# Minibinder design against a bacterial L,D-TPase domain

The target was a bacterial L,D-TPase catalytic domain-containing protein: MLGALLGLFVASAAHASGTTHADKVVVIKGENLLLLLHNGKILKSYKVAVGRNPGRRVRRGDNRTPEGNYVIDRRNPRSGFYKALHISYPNASDIRMAKKLGVSPGGEVLIHGLPEGFEDLGASHADFNWTRGCIAVSNEEMDEIWDLVADGTPVRILP

The starting design was a 63-residue minibinder: SKEEKIRDTIRKIKMNKRFFARAKKMFKESTDGMLRDVYDGLMYNTKKLVKANKIRLAELRAS

The predicted pose of the binder on its target:
């Protein structure tokens, strides 16, 4: 009883003390930053790669990362590019813009890691924007984000 | 030191060339659209990293 209880308390305390969860994710495309916030304060900051082309995504295939307000609405622990969190793109504003322009807004905007065999790129993967609109991080950073960000967490993507 | 920076830059060039070749191979072998997009992006990225580090190497050698 005592040893099992002590082991449980130690594991629970260590887990609890190391897991102040984010209540908001902010992506600043012009700074190549992803911020995890709690009560308006920065918990974590990561250098990220975003879409190759600057500007707000308006259509499928434009190599741009969307801008606006979203949520993390699902996740995949075993993608071909490591863990992935799904961003709720397109939102209502994106759909209205795509309809106005007569185009598909596309979908599948993720925060994700790097595929197997690319782990040693490390932080240098983000020296240049290279995605088709997703937000890429290193796998160690993806593990932290995965643990700190719950489904339903708001995401704000800024220019 | 300058010599250490030169050696490190050469190492990065070699490593990024290997990443480019791997990304190209995996792109050709993949049939999933999202995964192909990621490998295409990594080919683009690692090619730019090679170019950037070659410029840095030339600058280090000239300094």
């Amino acid at each position: 009883m005592l040893g099992a209880l002590l082991g449980l308390f130690v594991a629970s305390a260590a887990h609890a003390s190391g897991t102040t969860h984010a209540d908001k994710v902010v992506v600043i495309k012009g700074e190549n930053l992803l911020l995890l916030l709690h009560n308006g304060k920065i918990l974590k900051s990561y250098k990220v790669a975003v879409g190759r082309n600057p500007g707000r995504r308006v259509r499928r295939g434009d190599n741009r990362t969307p801008e606006g307000n979203y949520v993390i609405d699902r996740r995949n622990p075993r993608s071909g590019f490591y863990k992935a969190l799904h961003i709720s793109y397109p939102n209502a504003s994106d759909i209205r813009m795509a309809k106005k322009l007569g185009v598909s807004p596309g979908g599948e905007v993720l925060i994700h890691g790097l595929p197997e065999g690319f782990e040693d790129l490390g932080a240098s993967h983000a020296d240049f924007n290279w995605t088709r609109g997703c937000i890429a991080v290193s796998n160690e950073e993806m593990d932290e984000i995965w643990d700190l960000v719950a489904d339903g967490t708001p995401v704000r993507i800024l220019p | 030191s300058k010599e250490e920076k030169i050696r490190d830059t050469i190492r990065k060039i070699k490593m990024n060339k290997r990443f480019f070749a791997r990304a190209k191979k995996m792109f050709k072998e993949s049939t999933d659209g999202m995964l192909r997009d990621v490998y295409d992006g990594l080919m683009y990225n690692t090619k730019k990293l090679v170019k950037a580090n070659k410029i840095r190497l030339a600058e280090l050698r000239a300094s």

The site combined an exposed hydrophobic surface on the target (F81, P115, F118, L121, F128 and W130) with charged residues, including R52, R132, D120 and D127. The binder's first helix lay against the target's G117 to L121 stretch, while its second ran from F81 across W130 to F128. All structures and effects on binding were computed, not measured, and may be mistaken.

Each variant was built on the best design so far and compared with it. Replaced residues always belong to the binder, and the residues they touch belong to the target.

## The two helices and their contacts

The first variant was D40S+L49F, both in the second helix. D40 had formed salt bridges with R52 and R132 and a backbone hydrogen bond to R52, while L49 had rested against D127 and F128. The result was a large predicted loss. S40 only grazed R52, and F49 found no new partners. Removing the acid between two arginines was a likely cause, although the bulkier ring may have contributed.

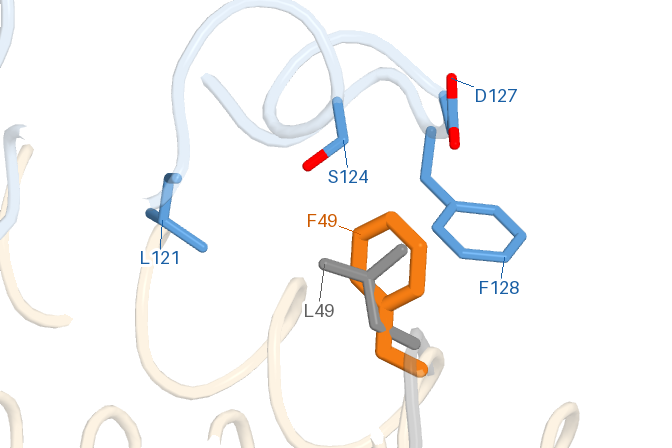
L49F near target L121, S124, D127 and F128, with the old side chain gray, the new one orange and target residues blue. Each close-up shows one of several predicted models, with close polar atoms joined by dashes; only those that persist from model to model count as bonds in the text.

In F19H+M34L, the old F19 in the first helix had touched F118, D120 and L121, and M34 in the second had touched F81, E108 and L110. The calculation favored this variant. H19 stayed against F118 and L121 and added hydrogen bonds to D120 and the G117 backbone, while L34 gave up L110. The binder's M15 also reached D120, and its D40 lost the backbone bond to R52. A ring with polar atoms plausibly suited this partly acidic patch, though neither replacement was tested alone. Both were carried forward.

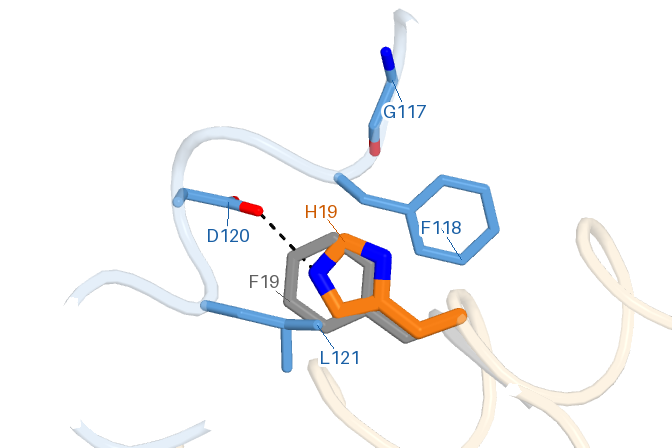
F19H with target G117, F118, D120 and L121.

N16I+V38T altered a first-helix residue that had scarcely reached L121 and a second-helix valine nestled against F81, P115 and W130. It was inferior by the score. I16 made no lasting contact, and T38 kept the valine's partners. Placing a hydroxyl among nonpolar side chains probably cost more than was returned by a new hydrogen bond from binder K12 to target S124.

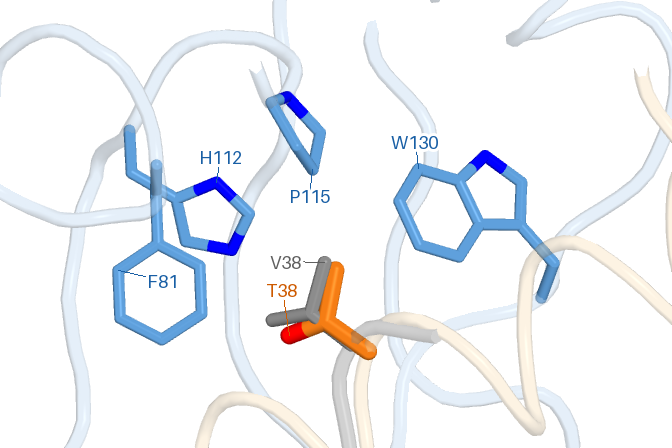
V38T among target F81, H112, P115 and W130.

## The W130 face and the F128 end

G41M+K48M replaced a glycine lying just within reach of R52 and W130, and a lysine resting on F128. The pair was expected to hurt badly. M48 retained F128, and M41 touched F81, W130, T131 and R132, but the binder's L34 lost F81 and E108, and its R22 lost a hydrogen bond to the E116 backbone. The added side chain at 41 may have wedged the helix away from the surface.

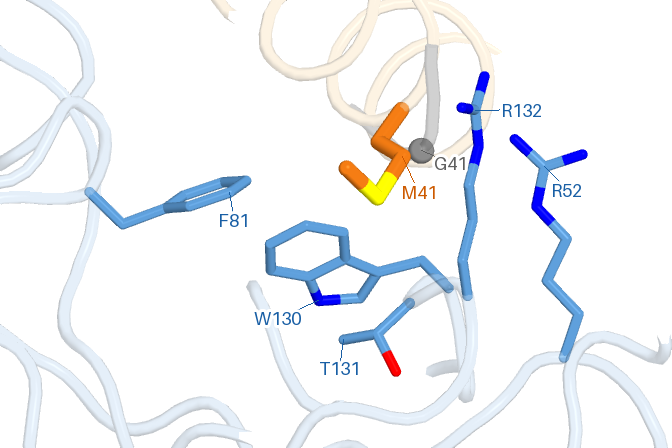
G41M beside target R52, F81, W130, T131 and R132.

Next came A23I+L49E. A23 in the first helix had lain against F118, and L49 against D127 and F128. The calculation strongly disfavored the variant. Both new residues kept those neighbors, but E49 brought its negative charge close to D127, a likely source of repulsion. The first helix's contacts also shifted, perhaps to fit the larger I23: binder M26 reached F118, M15 left D120, and R22 switched its hydrogen bond from the E116 backbone to that of G117.

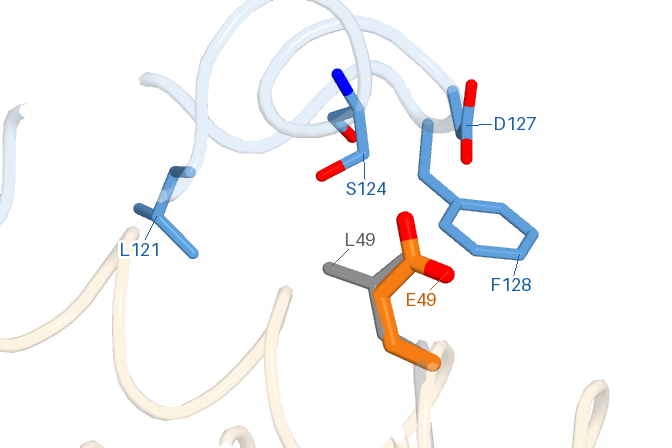
L49E with target L121, S124, D127 and F128.

D40E+L49R lengthened the acid that bridged R52 and R132 and put a positive charge in place of the leucine beside D127 and F128. This was a predicted loss. E40 preserved both salt bridges, and R49 paired with D127, hydrogen-bonded to S124 and still touched F128. However, binder M15 lost D120 and binder A52 lost F128. The new polar contacts may not have repaid the cost of shedding water, or the longer side chains may have disturbed the fit.

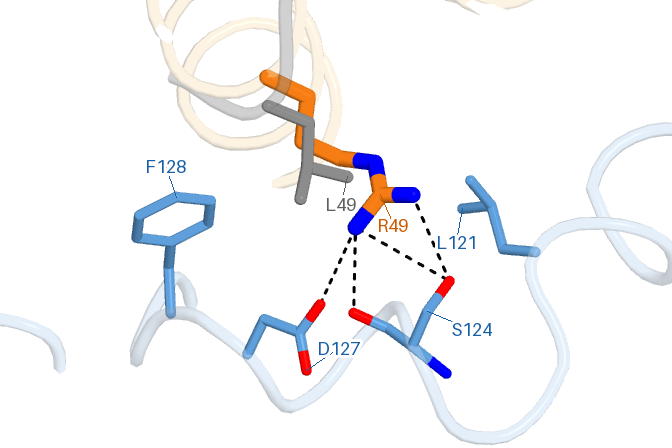
L49R with target L121, S124, D127 and F128.

## The D120 patch and the R52 flank

H19Y+L34M exchanged the histidine that bonded to G117 and D120 and the leucine that touched F81 and E108. By the score, it was inferior to the best design so far. M34 regained L110. Y19 lay against F118 and L121 without either hydrogen bond, and binder M15 lost D120, suggesting that the longer aromatic side chain fitted this patch less well.

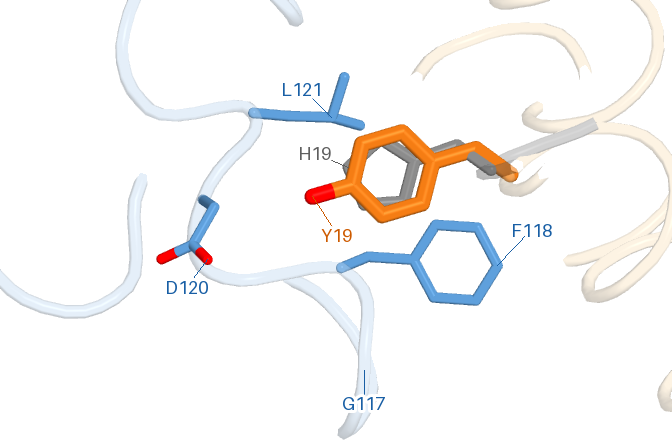
H19Y against target G117, F118, D120 and L121.

H19N+Y44V shrank the same histidine, which also touched F118 and L121, along with the second-helix tyrosine that covered R52 and W130. The combination was expected to hurt. N19 kept F118 and the bond to D120 but lost L121 and the G117 bond. V44 hardly reached R52 and left W130, while binder A52 lost F128. Reduced packing at either position could have explained the result.

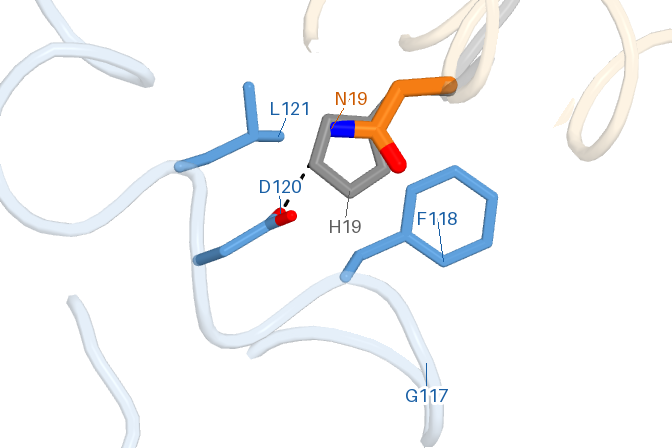
H19N with target G117, F118, D120 and L121.

M15N+Y44E removed the first-helix methionine next to D120 and again the tyrosine on R52 and W130. It was disfavored by the calculation. N15 made only marginal contact with D120, and binder A52 again lost F128. Two salt bridges appeared, from E44 to R52 and from binder R18 to target D120, but apparently did not compensate for the lost packing. Both replacements of Y44 had forfeited W130, which suggested a role for the ring.

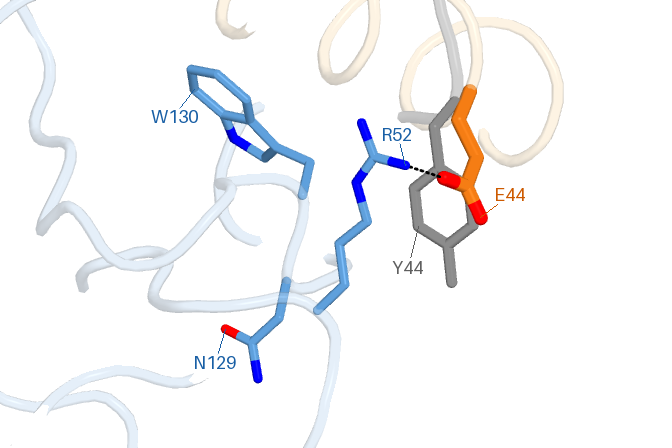
Y44E near target R52, N129 and W130.

## Around F81, F118 and W130

L34P+L35A changed neighboring leucines early in the second helix. L34 had touched F81 and E108, and L35 had touched G80 and F81. A predicted loss followed. Each new residue contacted only F81. Less surface was probably covered, and proline may also have strained the helix.

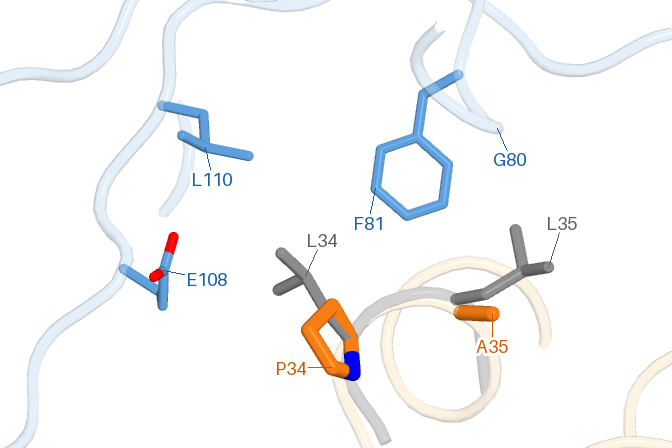
L34P+L35A beside target G80, F81, E108 and L110.

H19L+Y39F removed polar groups from the histidine bonded to G117 and D120 and from the second-helix tyrosine lying on P115 and F118. The score was essentially unchanged, so neither replacement was kept. L19 touched F118 and L121, and F39 kept the tyrosine's partners. The histidine's hydrogen bonds therefore seemed dispensable when a moderately sized side chain maintained the packing, unless F39 masked a cost.

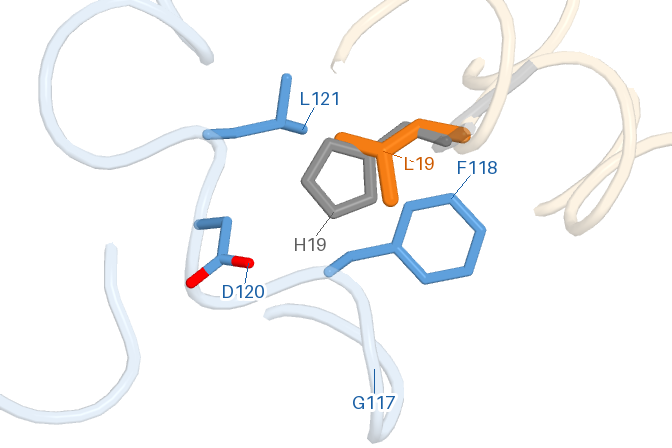
H19L with target G117, F118, D120 and L121.

G41W+K48S returned to the glycine facing R52 and W130 and the lysine on F128. The predicted loss was large. No reliable bound arrangement emerged, so new contacts could not be assigned. As with methionine, there was probably too little room at 41, although both variants had also removed K48.

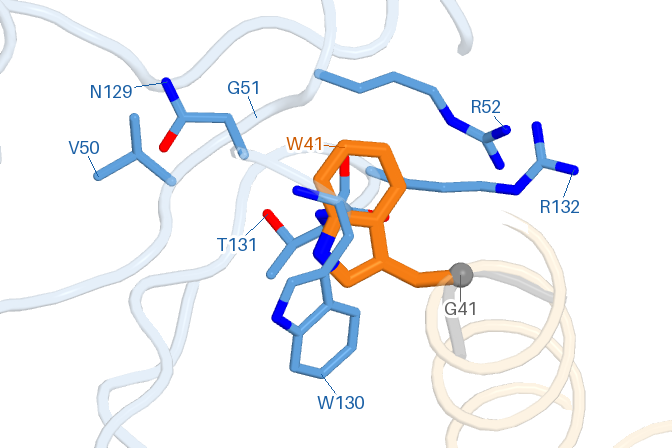
G41W, laid onto the earlier design's pose, with target V50, G51, R52, N129, W130, T131 and R132.

In N16Y+L34A, the asparagine at the fringe of L121 grew, and the leucine on F81 and E108 shrank. This variant was inferior by the score. Y16 settled against L121 and hydrogen-bonded to S124, but A34 retained only F81, and binder M15 lost D120. The contacts did not reveal which replacement was responsible.

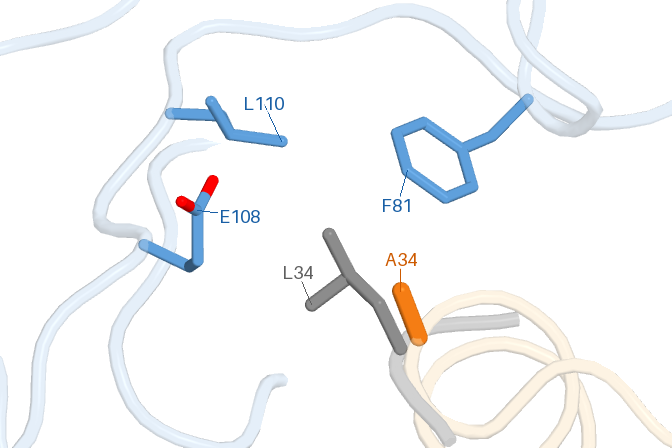
L34A near target F81, E108 and L110.

Y39L+N45L placed two leucines in the second helix. Y39 had touched P115 and F118, while N45 had touched W130 and hydrogen-bonded to the H125 backbone. This was a predicted gain. L39 made only slight contact with its neighbors, but L45 fitted against H125, F128 and W130. Binder V38 also reached H112 and binder L49 reached S124, though binder A52 lost F128. A nonpolar side chain probably suited the aromatic cluster better than an amide, and the smaller residue at 39 may have let the helix settle. Both replacements joined F19H+M34L in the best design so far.

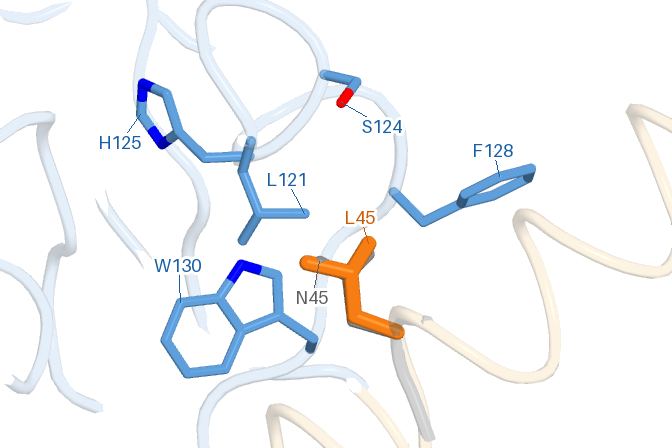
N45L among target L121, S124, H125, F128 and W130.

## Along the second helix

L35Q+K48E made the leucine on G80 and F81 polar and reversed the charge of the lysine on F128. The calculation disfavored it. Q35 barely reached F81, while E48 stayed on F128. Binder M26 gained F118, and H19 recovered a G117 backbone bond absent from the best design so far. Lost nonpolar contact at 35 was a plausible cause, as was an added acid in the region of D127.

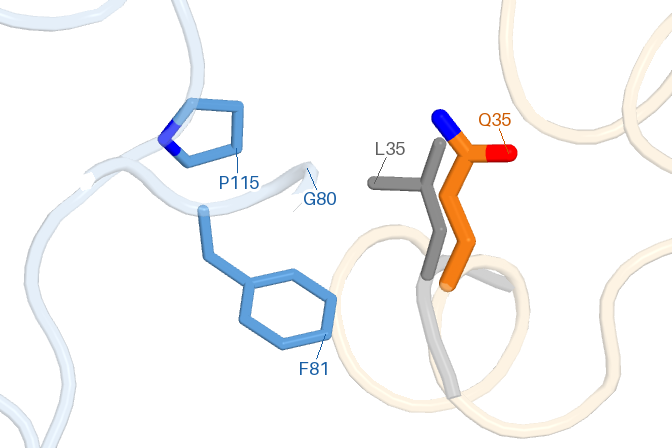
L35Q beside target G80, F81 and P115.

L34N+L45V replaced the leucine on F81 and E108 and the one against H125, F128 and W130. It was expected neither to help nor to hurt, and was not adopted. N34 kept only F81, and V45 kept F128 and W130. The binder's L35 lost F81 and its L49 lost S124, while its M26 and L39 gained F118, possibly in compensation. Position 45 seemed to tolerate a smaller nonpolar residue, and contact with E108 did not appear essential.

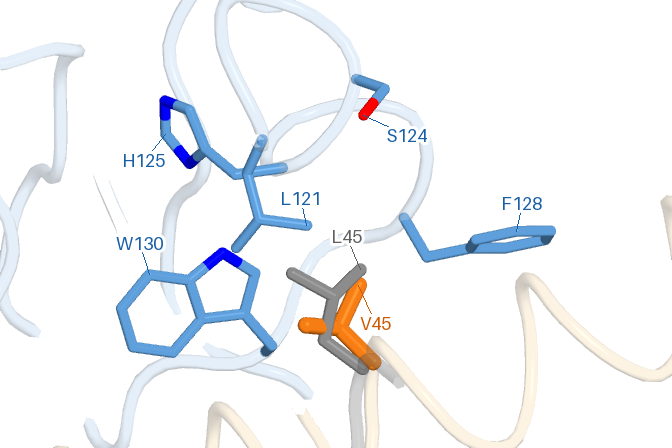
L45V with target L121, S124, H125, F128 and W130.

D8E+L34M changed a first-helix acid with no stable target contact and the leucine on F81 and E108. The score showed no appreciable difference, and the best design so far stood. E8 remained clear of the target, and M34 added L110. This suggested that position 19 had mattered more in the earlier variants exchanging leucine and methionine at 34, though the background now differed.

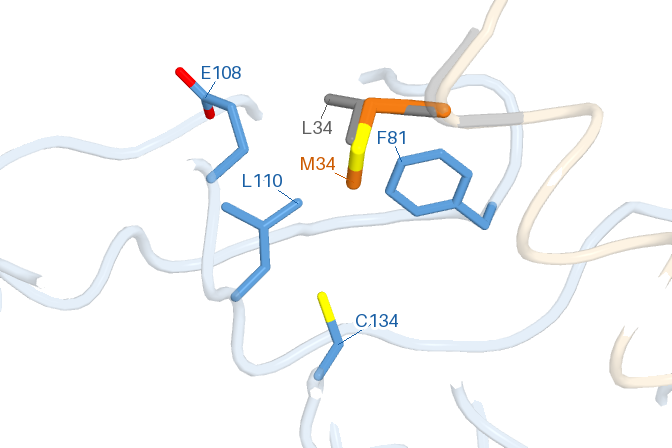
L34M with target F81, E108, L110 and C134.

## The interface as a whole

The best design overall carried F19H+M34L+Y39L+N45L. It was superior to the start by the score, and its interface was predicted with confidence.

Its sequence was: SKEEKIRDTIRKIKMNKRHFARAKKMFKESTDGLLRDVLDGLMYLTKKLVKANKIRLAELRAS

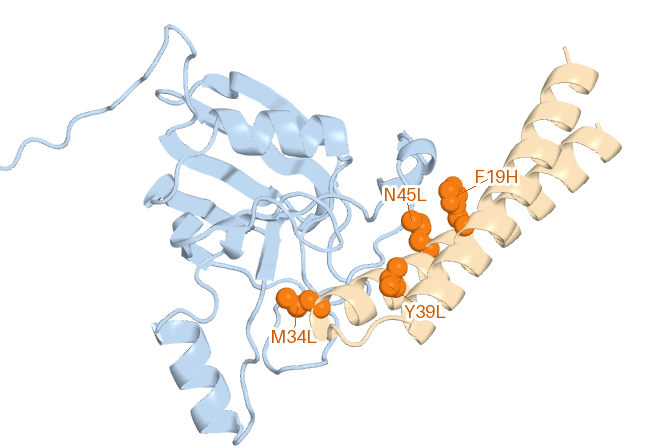
The final complex, with the target pale blue, the binder pale orange and side chains that differ from the start as orange spheres.

The predictions favored a nonpolar second-helix face against the target's aromatic residues. Binder V38 and L42 covered P115 and W130, L35 lay on F81, and Y44 spanned R52 and W130. Leucine or valine at 45 suited F128 and W130, with K48 and L49 continuing along F128. Binder D37 and D40 supplied acids for target R132, and D40 also for R52. In the first helix, histidine or leucine at 19 suited F118 and L121, supported by R22 and A23 on F118 and M15 on D120. Positions 34 and 39 accepted several side chains.

Because replacements came in pairs, the warnings are inferences. The predictions argued against bulk at 41, loss of the acid at 40 or the ring at 44, polar residues at 35 or 38, and charge at 49, especially an acid beside target D127. Overall, they favored close nonpolar packing over extra hydrogen bonds and salt bridges gained at its expense.